The target is bacterial polyribonucleotide nucleotidyltransferase.

Target sequence: MKINPEKIRDVIGKGGAVIRAITEETGTTIDIKDDGTITIASVSGDAANAARARIESITADVEVGKIYDGTVLKLLDFGAIVSILPGRDGLLHISQIANERVNAVADYLKDGQKVRVKVLEADEKGRVRLSMKAVTAEEGGAGSAPGSAPA

Starting binder sequence: SPEEERILARFMERLMEEMGISRESLEILVSFPKPGMSTRETLDSMVYVMEGEYRERMERILEEVEREVRQ

Every structure and binding effect here is a computed prediction, not a measurement.

Does the binder variant Y48F/E59S improve binding to the target?

Prediction: No, binding is about the same, and the starting design stays. In the binder's third helix, Y48 lies against target R127 and R129. Phenylalanine keeps the ring and those contacts and also touches target E121 and D123, which suggests that the hydroxyl is dispensable. Position 59, in the fourth helix, makes no lasting contact either way.

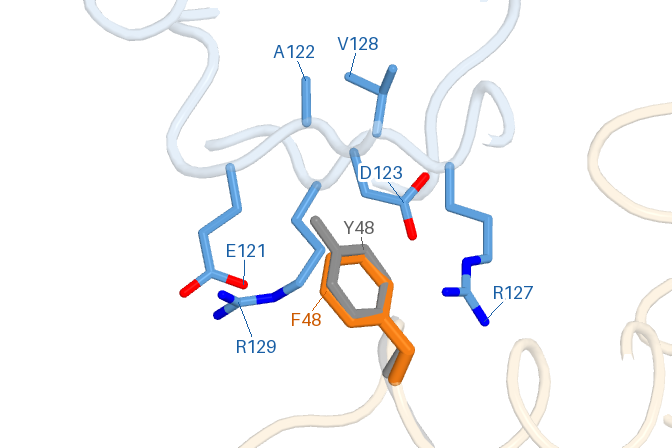
Binder Y48F near target E121, D123, R127 and R129, with the old side chain gray, the new one orange and target residues blue. These views use one predicted model apiece and draw its polar contacts as dashes; the text counts only contacts that most of the models share.

Does S45D/E51N make the binder–target association more stable or less?

Prediction: Less stable, so the changes are dropped. Binder E51, in a loop, touches target H93, hydrogen-bonds to Q96 and forms a salt bridge with R129, while binder S45, in the third helix, only grazes target R127. The variant cannot be placed reliably on the target. Losing the charge that pairs with R129 is a plausible cause, but the two changes cannot be separated.

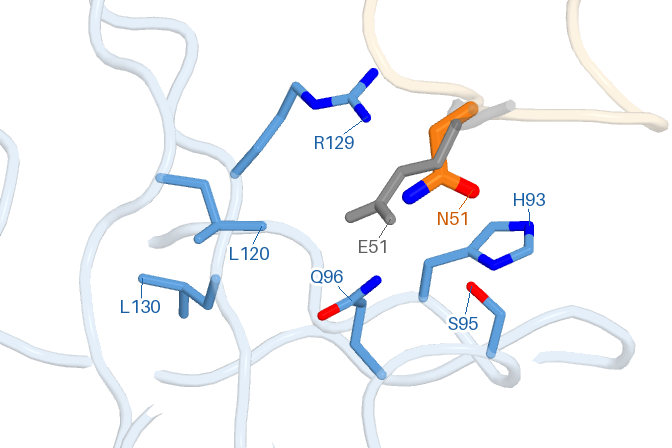
Binder E51N beside target H93, S95, Q96 and R129.

Is S25L a favourable change for binding the target?

Prediction: No, it is strongly unfavourable. S25, in the binder's second helix, sits against target L76 and hydrogen-bonds to the backbone of D77. Leucine is bulkier and has no hydroxyl to make that bond, which may be why no convincing bound arrangement emerges.

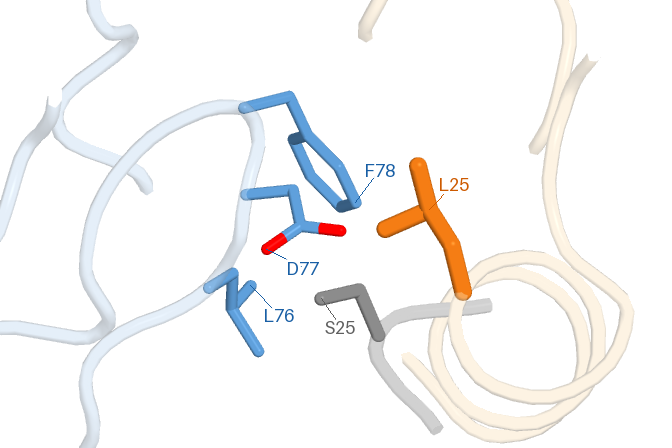
Binder S25L beside target L76, D77 and F78.

Would S25K be a gain or a loss for binding?

Prediction: A loss, leaving the starting design in place. The variant's position on the target is again uncertain. Lysine can donate hydrogen bonds, but it is much longer than serine. Since both a greasy and a charged replacement do worse, the spot beside target L76 and D77 probably suits a small polar side chain.

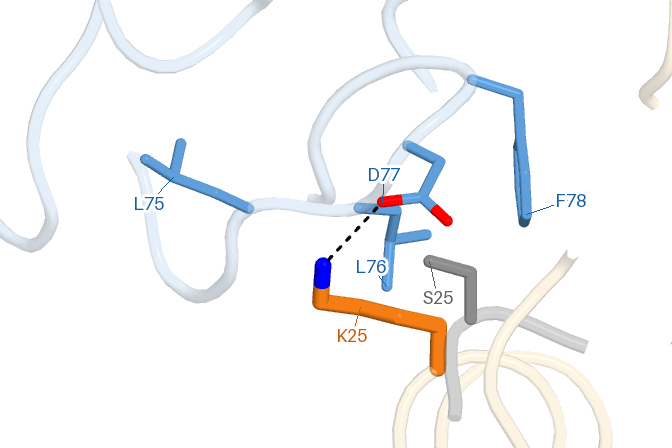
Binder S25K with target L75, L76, D77 and F78.

Does the E24R variant represent an improvement in binding?

Prediction: Yes, an improvement, and it becomes the best design so far. E24, in the binder's second helix, has no consistent partner, whereas arginine hydrogen-bonds to the backbone of target L75. Its long side chain ends in donor groups that glutamate lacks, so it likely adds an anchor next to the one made by binder S25.

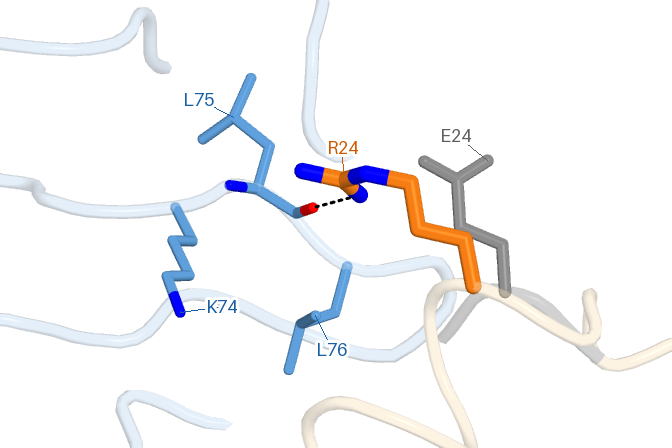
Binder E24R near target K74, L75 and L76.

With E24R in place, does P33Q make the association more stable or less?

Prediction: Less stable, so proline stays. Binder P33, in a loop, rests against target G126 and R127, and glutamine keeps neither contact. Its neighbour F32 also shifts, leaving target G90 and L91 for L73 and K74. Proline's rigid ring may both supply a contact surface and hold the loop so that F32 sits properly.

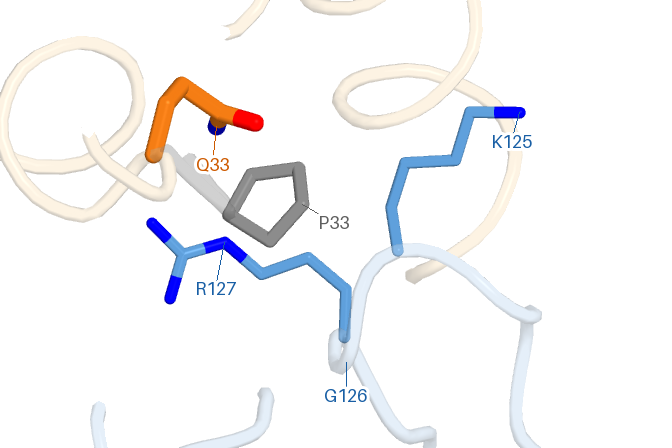
Binder P33Q near target K125, G126 and R127.

Could E51D be called favourable or unfavourable for binding?

Prediction: Neither, it is neutral, and E51 is retained. The shorter aspartate loses some packing against target Q96 and R129, but it still touches H93, hydrogen-bonds to S95 and Q96 and forms the salt bridge with R129. The negative charge seems to matter more than side-chain length, which fits the poorer result for the variant containing E51N.

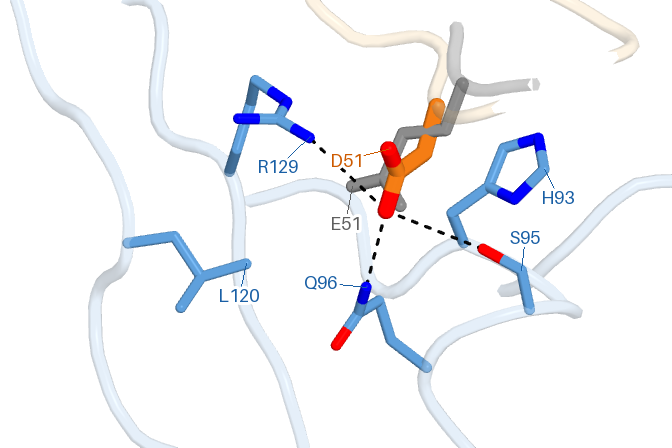
Binder E51D among target H93, S95, Q96 and R129.

Would F32Q be a gain or a loss for binding to the target?

Prediction: A loss, so it is set aside. The ring of binder F32 spreads from its loop across target I81, D89, G90 and L91, while glutamine touches only I81. Binder P33 also loses target G126 and R127, and a salt bridge gained between binder E41 and target K125 does not compensate. A flexible polar amide is probably a poor cover for this largely hydrophobic patch.

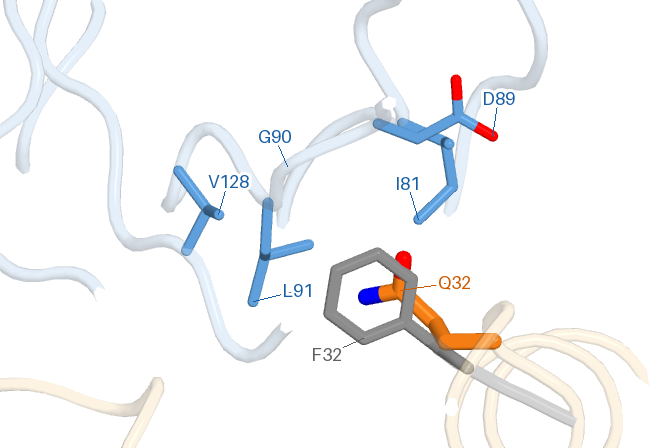
Binder F32Q with target I81, D89, G90 and L91.

Does the E56R variant improve binding to the target?

Prediction: No, binding is neither better nor worse, and the change is not kept. Position 56, in the binder's fourth helix, makes no persistent contact as either residue. Reversing a charge presumably does little when there is no partner within reach.

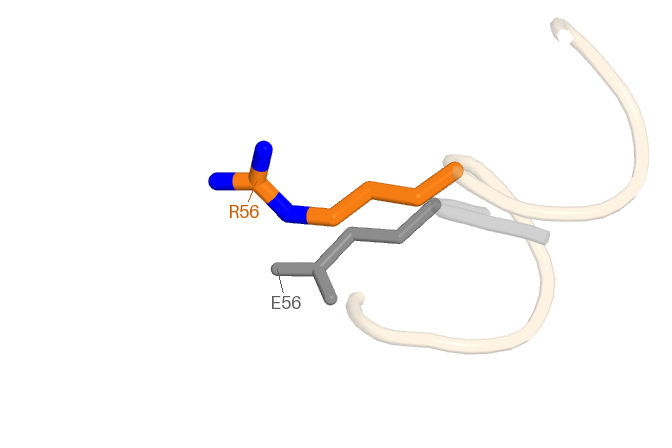
Binder E56R, with no target residue close enough to draw.

Does G20Y/R55W raise or lower the stability of the association?

Prediction: It lowers it, and neither change is kept. Binder loop position 20 only brushes target D77, as glycine or as tyrosine. In the fourth helix, R55W removes a positive charge close to target R129, which might be expected to help, but tryptophan finds no lasting contact. The contacts do not explain the loss, and neither change can be singled out.

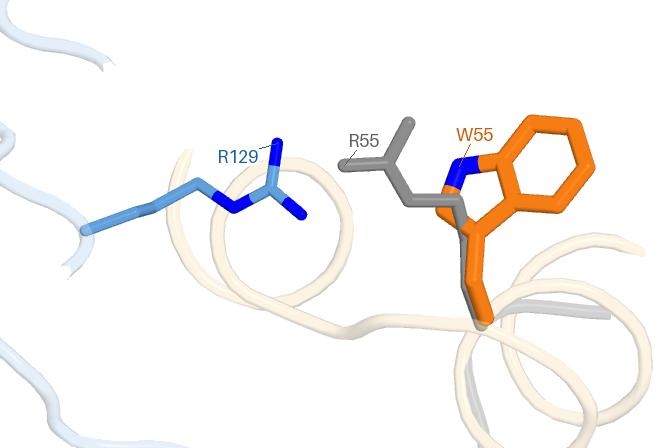
Binder R55W near target R129.

Is S45T a favourable change for binding the target?

Prediction: Yes, favourable, and it joins E24R in the best design so far. In the binder's third helix, serine touches target R127, and threonine keeps that contact while adding a hydrogen bond to the same residue. Its extra methyl group may steady the hydroxyl in a useful orientation.

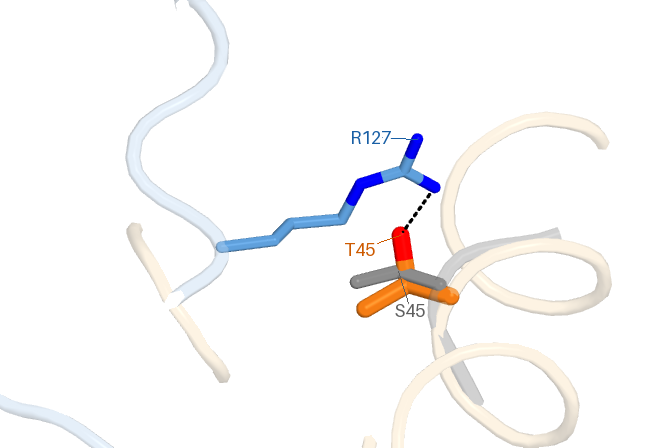
Binder S45T beside target R127.

Would P33K be a gain or a loss for binding?

Prediction: A large loss, so proline again stays. Lysine gives up the contacts with target G126 and R127. New ones appear between binder K34 and target K125 and between binder V49 and target R129, but they do not make up the difference. Glutamine and lysine both do worse here, supporting the idea that the loop depends on proline's compact, constrained shape.

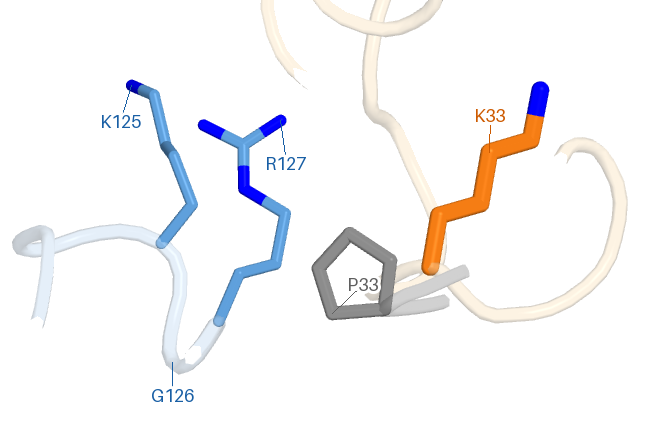
Binder P33K near target K125, G126 and R127.

Does the L29Y/K34Y variant represent an improvement in binding?

Prediction: No, a large regression, and it is dropped. L29, in the binder's second helix, meets target F78, and tyrosine there touches L76 as well. In the loop, binder K34 hardly reaches target K125, while Y34 lies against G126. Elsewhere, binder S25 loses target F78, binder P33 loses target R127, and binder T45 loses its hydrogen bond to R127. The added rings may push the existing interface out of register, though either change could be responsible.

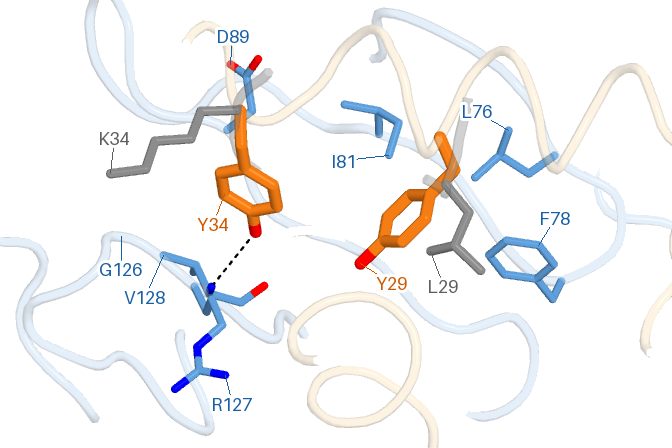
Binder L29Y/K34Y with target L76, F78, G126 and R127.

Does L29R/F32Y make the association more stable or less?

Prediction: Far less stable, so the best design so far is unchanged. The variant has no dependable bound structure from which to read new contacts. Arginine puts a charge where leucine meets target F78, and tyrosine adds a hydroxyl to the ring that covers target I81 and L91. Polar groups are costly to bury against hydrophobic surfaces, so either change or both may be to blame.

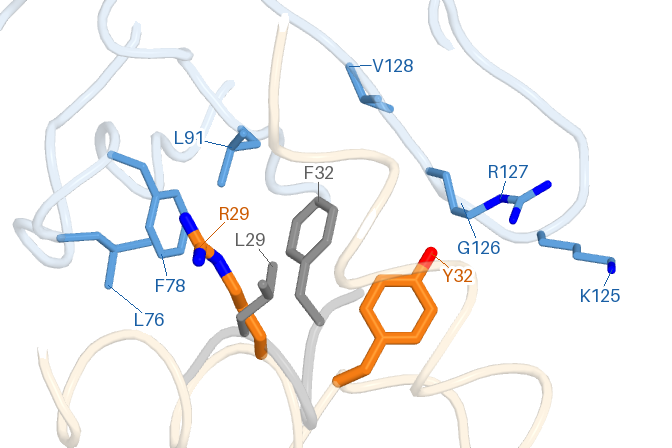
Binder L29R/F32Y laid onto the earlier design's pose, near target L76, F78, L91 and R127.

Could E4G/K34D be called favourable or unfavourable for binding?

Prediction: Favourable, and both changes are carried forward. Position 4, in the binder's first helix, has no regular target contact before or after. In the loop, K34 skims target K125, and D34 has no settled partner, so direct contacts do not account for the gain. Swapping a positive charge for a negative one near target K125 and R9 may improve the electrostatics, but no variant separates K34D from E4G.

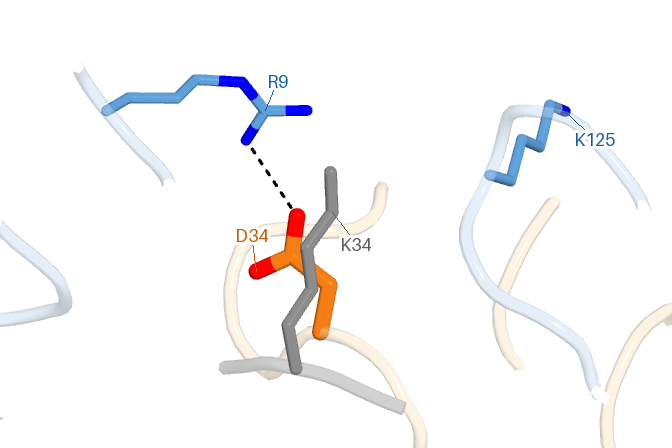
Binder K34D with target R9 and K125.

Would E59S on its own be a gain or a loss for binding?

Prediction: Neither one, so E59 stays. This position in the binder's fourth helix does not engage the target consistently as glutamate or as serine. The result agrees with the neutral outcome of Y48F/E59S and suggests that those two changes are not hiding opposite effects.

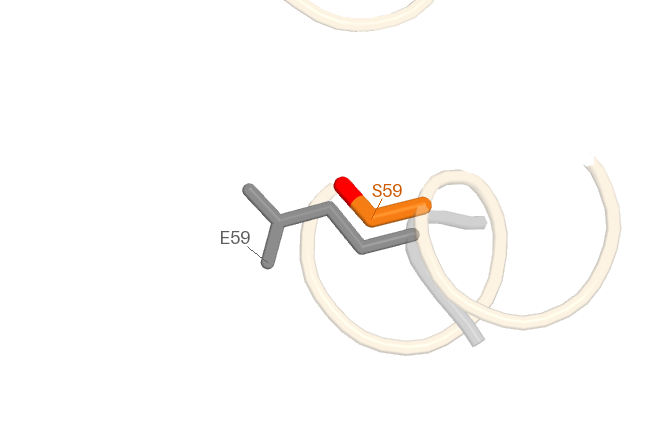
Binder E59S, with no target residue near enough to show.

The best design overall carries E4G/E24R/K34D/S45T. It is predicted to bind far better than the starting design, and its interface is modelled with confidence.

Final binder sequence: SPEGERILARFMERLMEEMGISRRSLEILVSFPDPGMSTRETLDTMVYVMEGEYRERMERILEEVEREVRQ

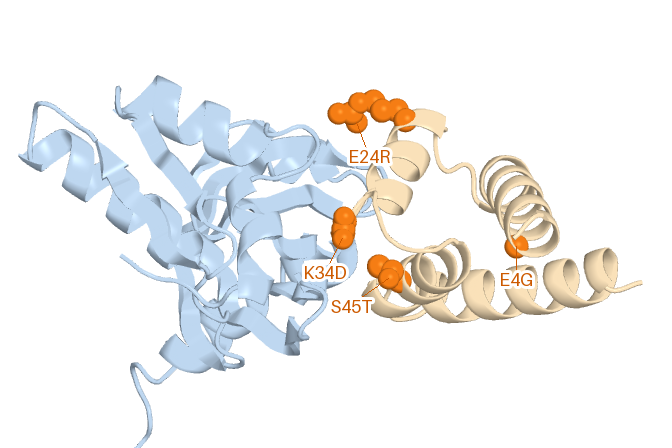
The whole final complex, with the target pale blue, the binder pale orange and the side chains that differ from the start as orange spheres.

The predictions favour a binder that covers the target's hydrophobic surface with closely fitting nonpolar side chains. Binder F32 lies over target I81 and L91, with P33 beside it against target G126 and R127. Binder L29 meets target F78, although it is only ever changed together with another residue. Binder I21, M50 and Y54 also surround F78, while I28 meets target L76 and V49 meets target L91, but no variant tests these positions.

Around that core, the favoured polar residues are a small serine at binder position 25 for target D77, an arginine at 24 to reach the backbone of target L75, and an acid of either length at 51 for target S95, Q96 and R129. Threonine is preferred at 45 against target R127, though its hydrogen bond is absent from the final model, and either tyrosine or phenylalanine serves at 48. Aspartate at 34 and glycine at 4 are supported only as a pair.

The predictions argue against larger side chains at binder position 25, replacing P33 and putting a polar amide at 32. Less certainly, they argue against bulk or charge at 29 and against removing the charge at 51. Changes at 56 and 59, away from the target, are expected to make little difference.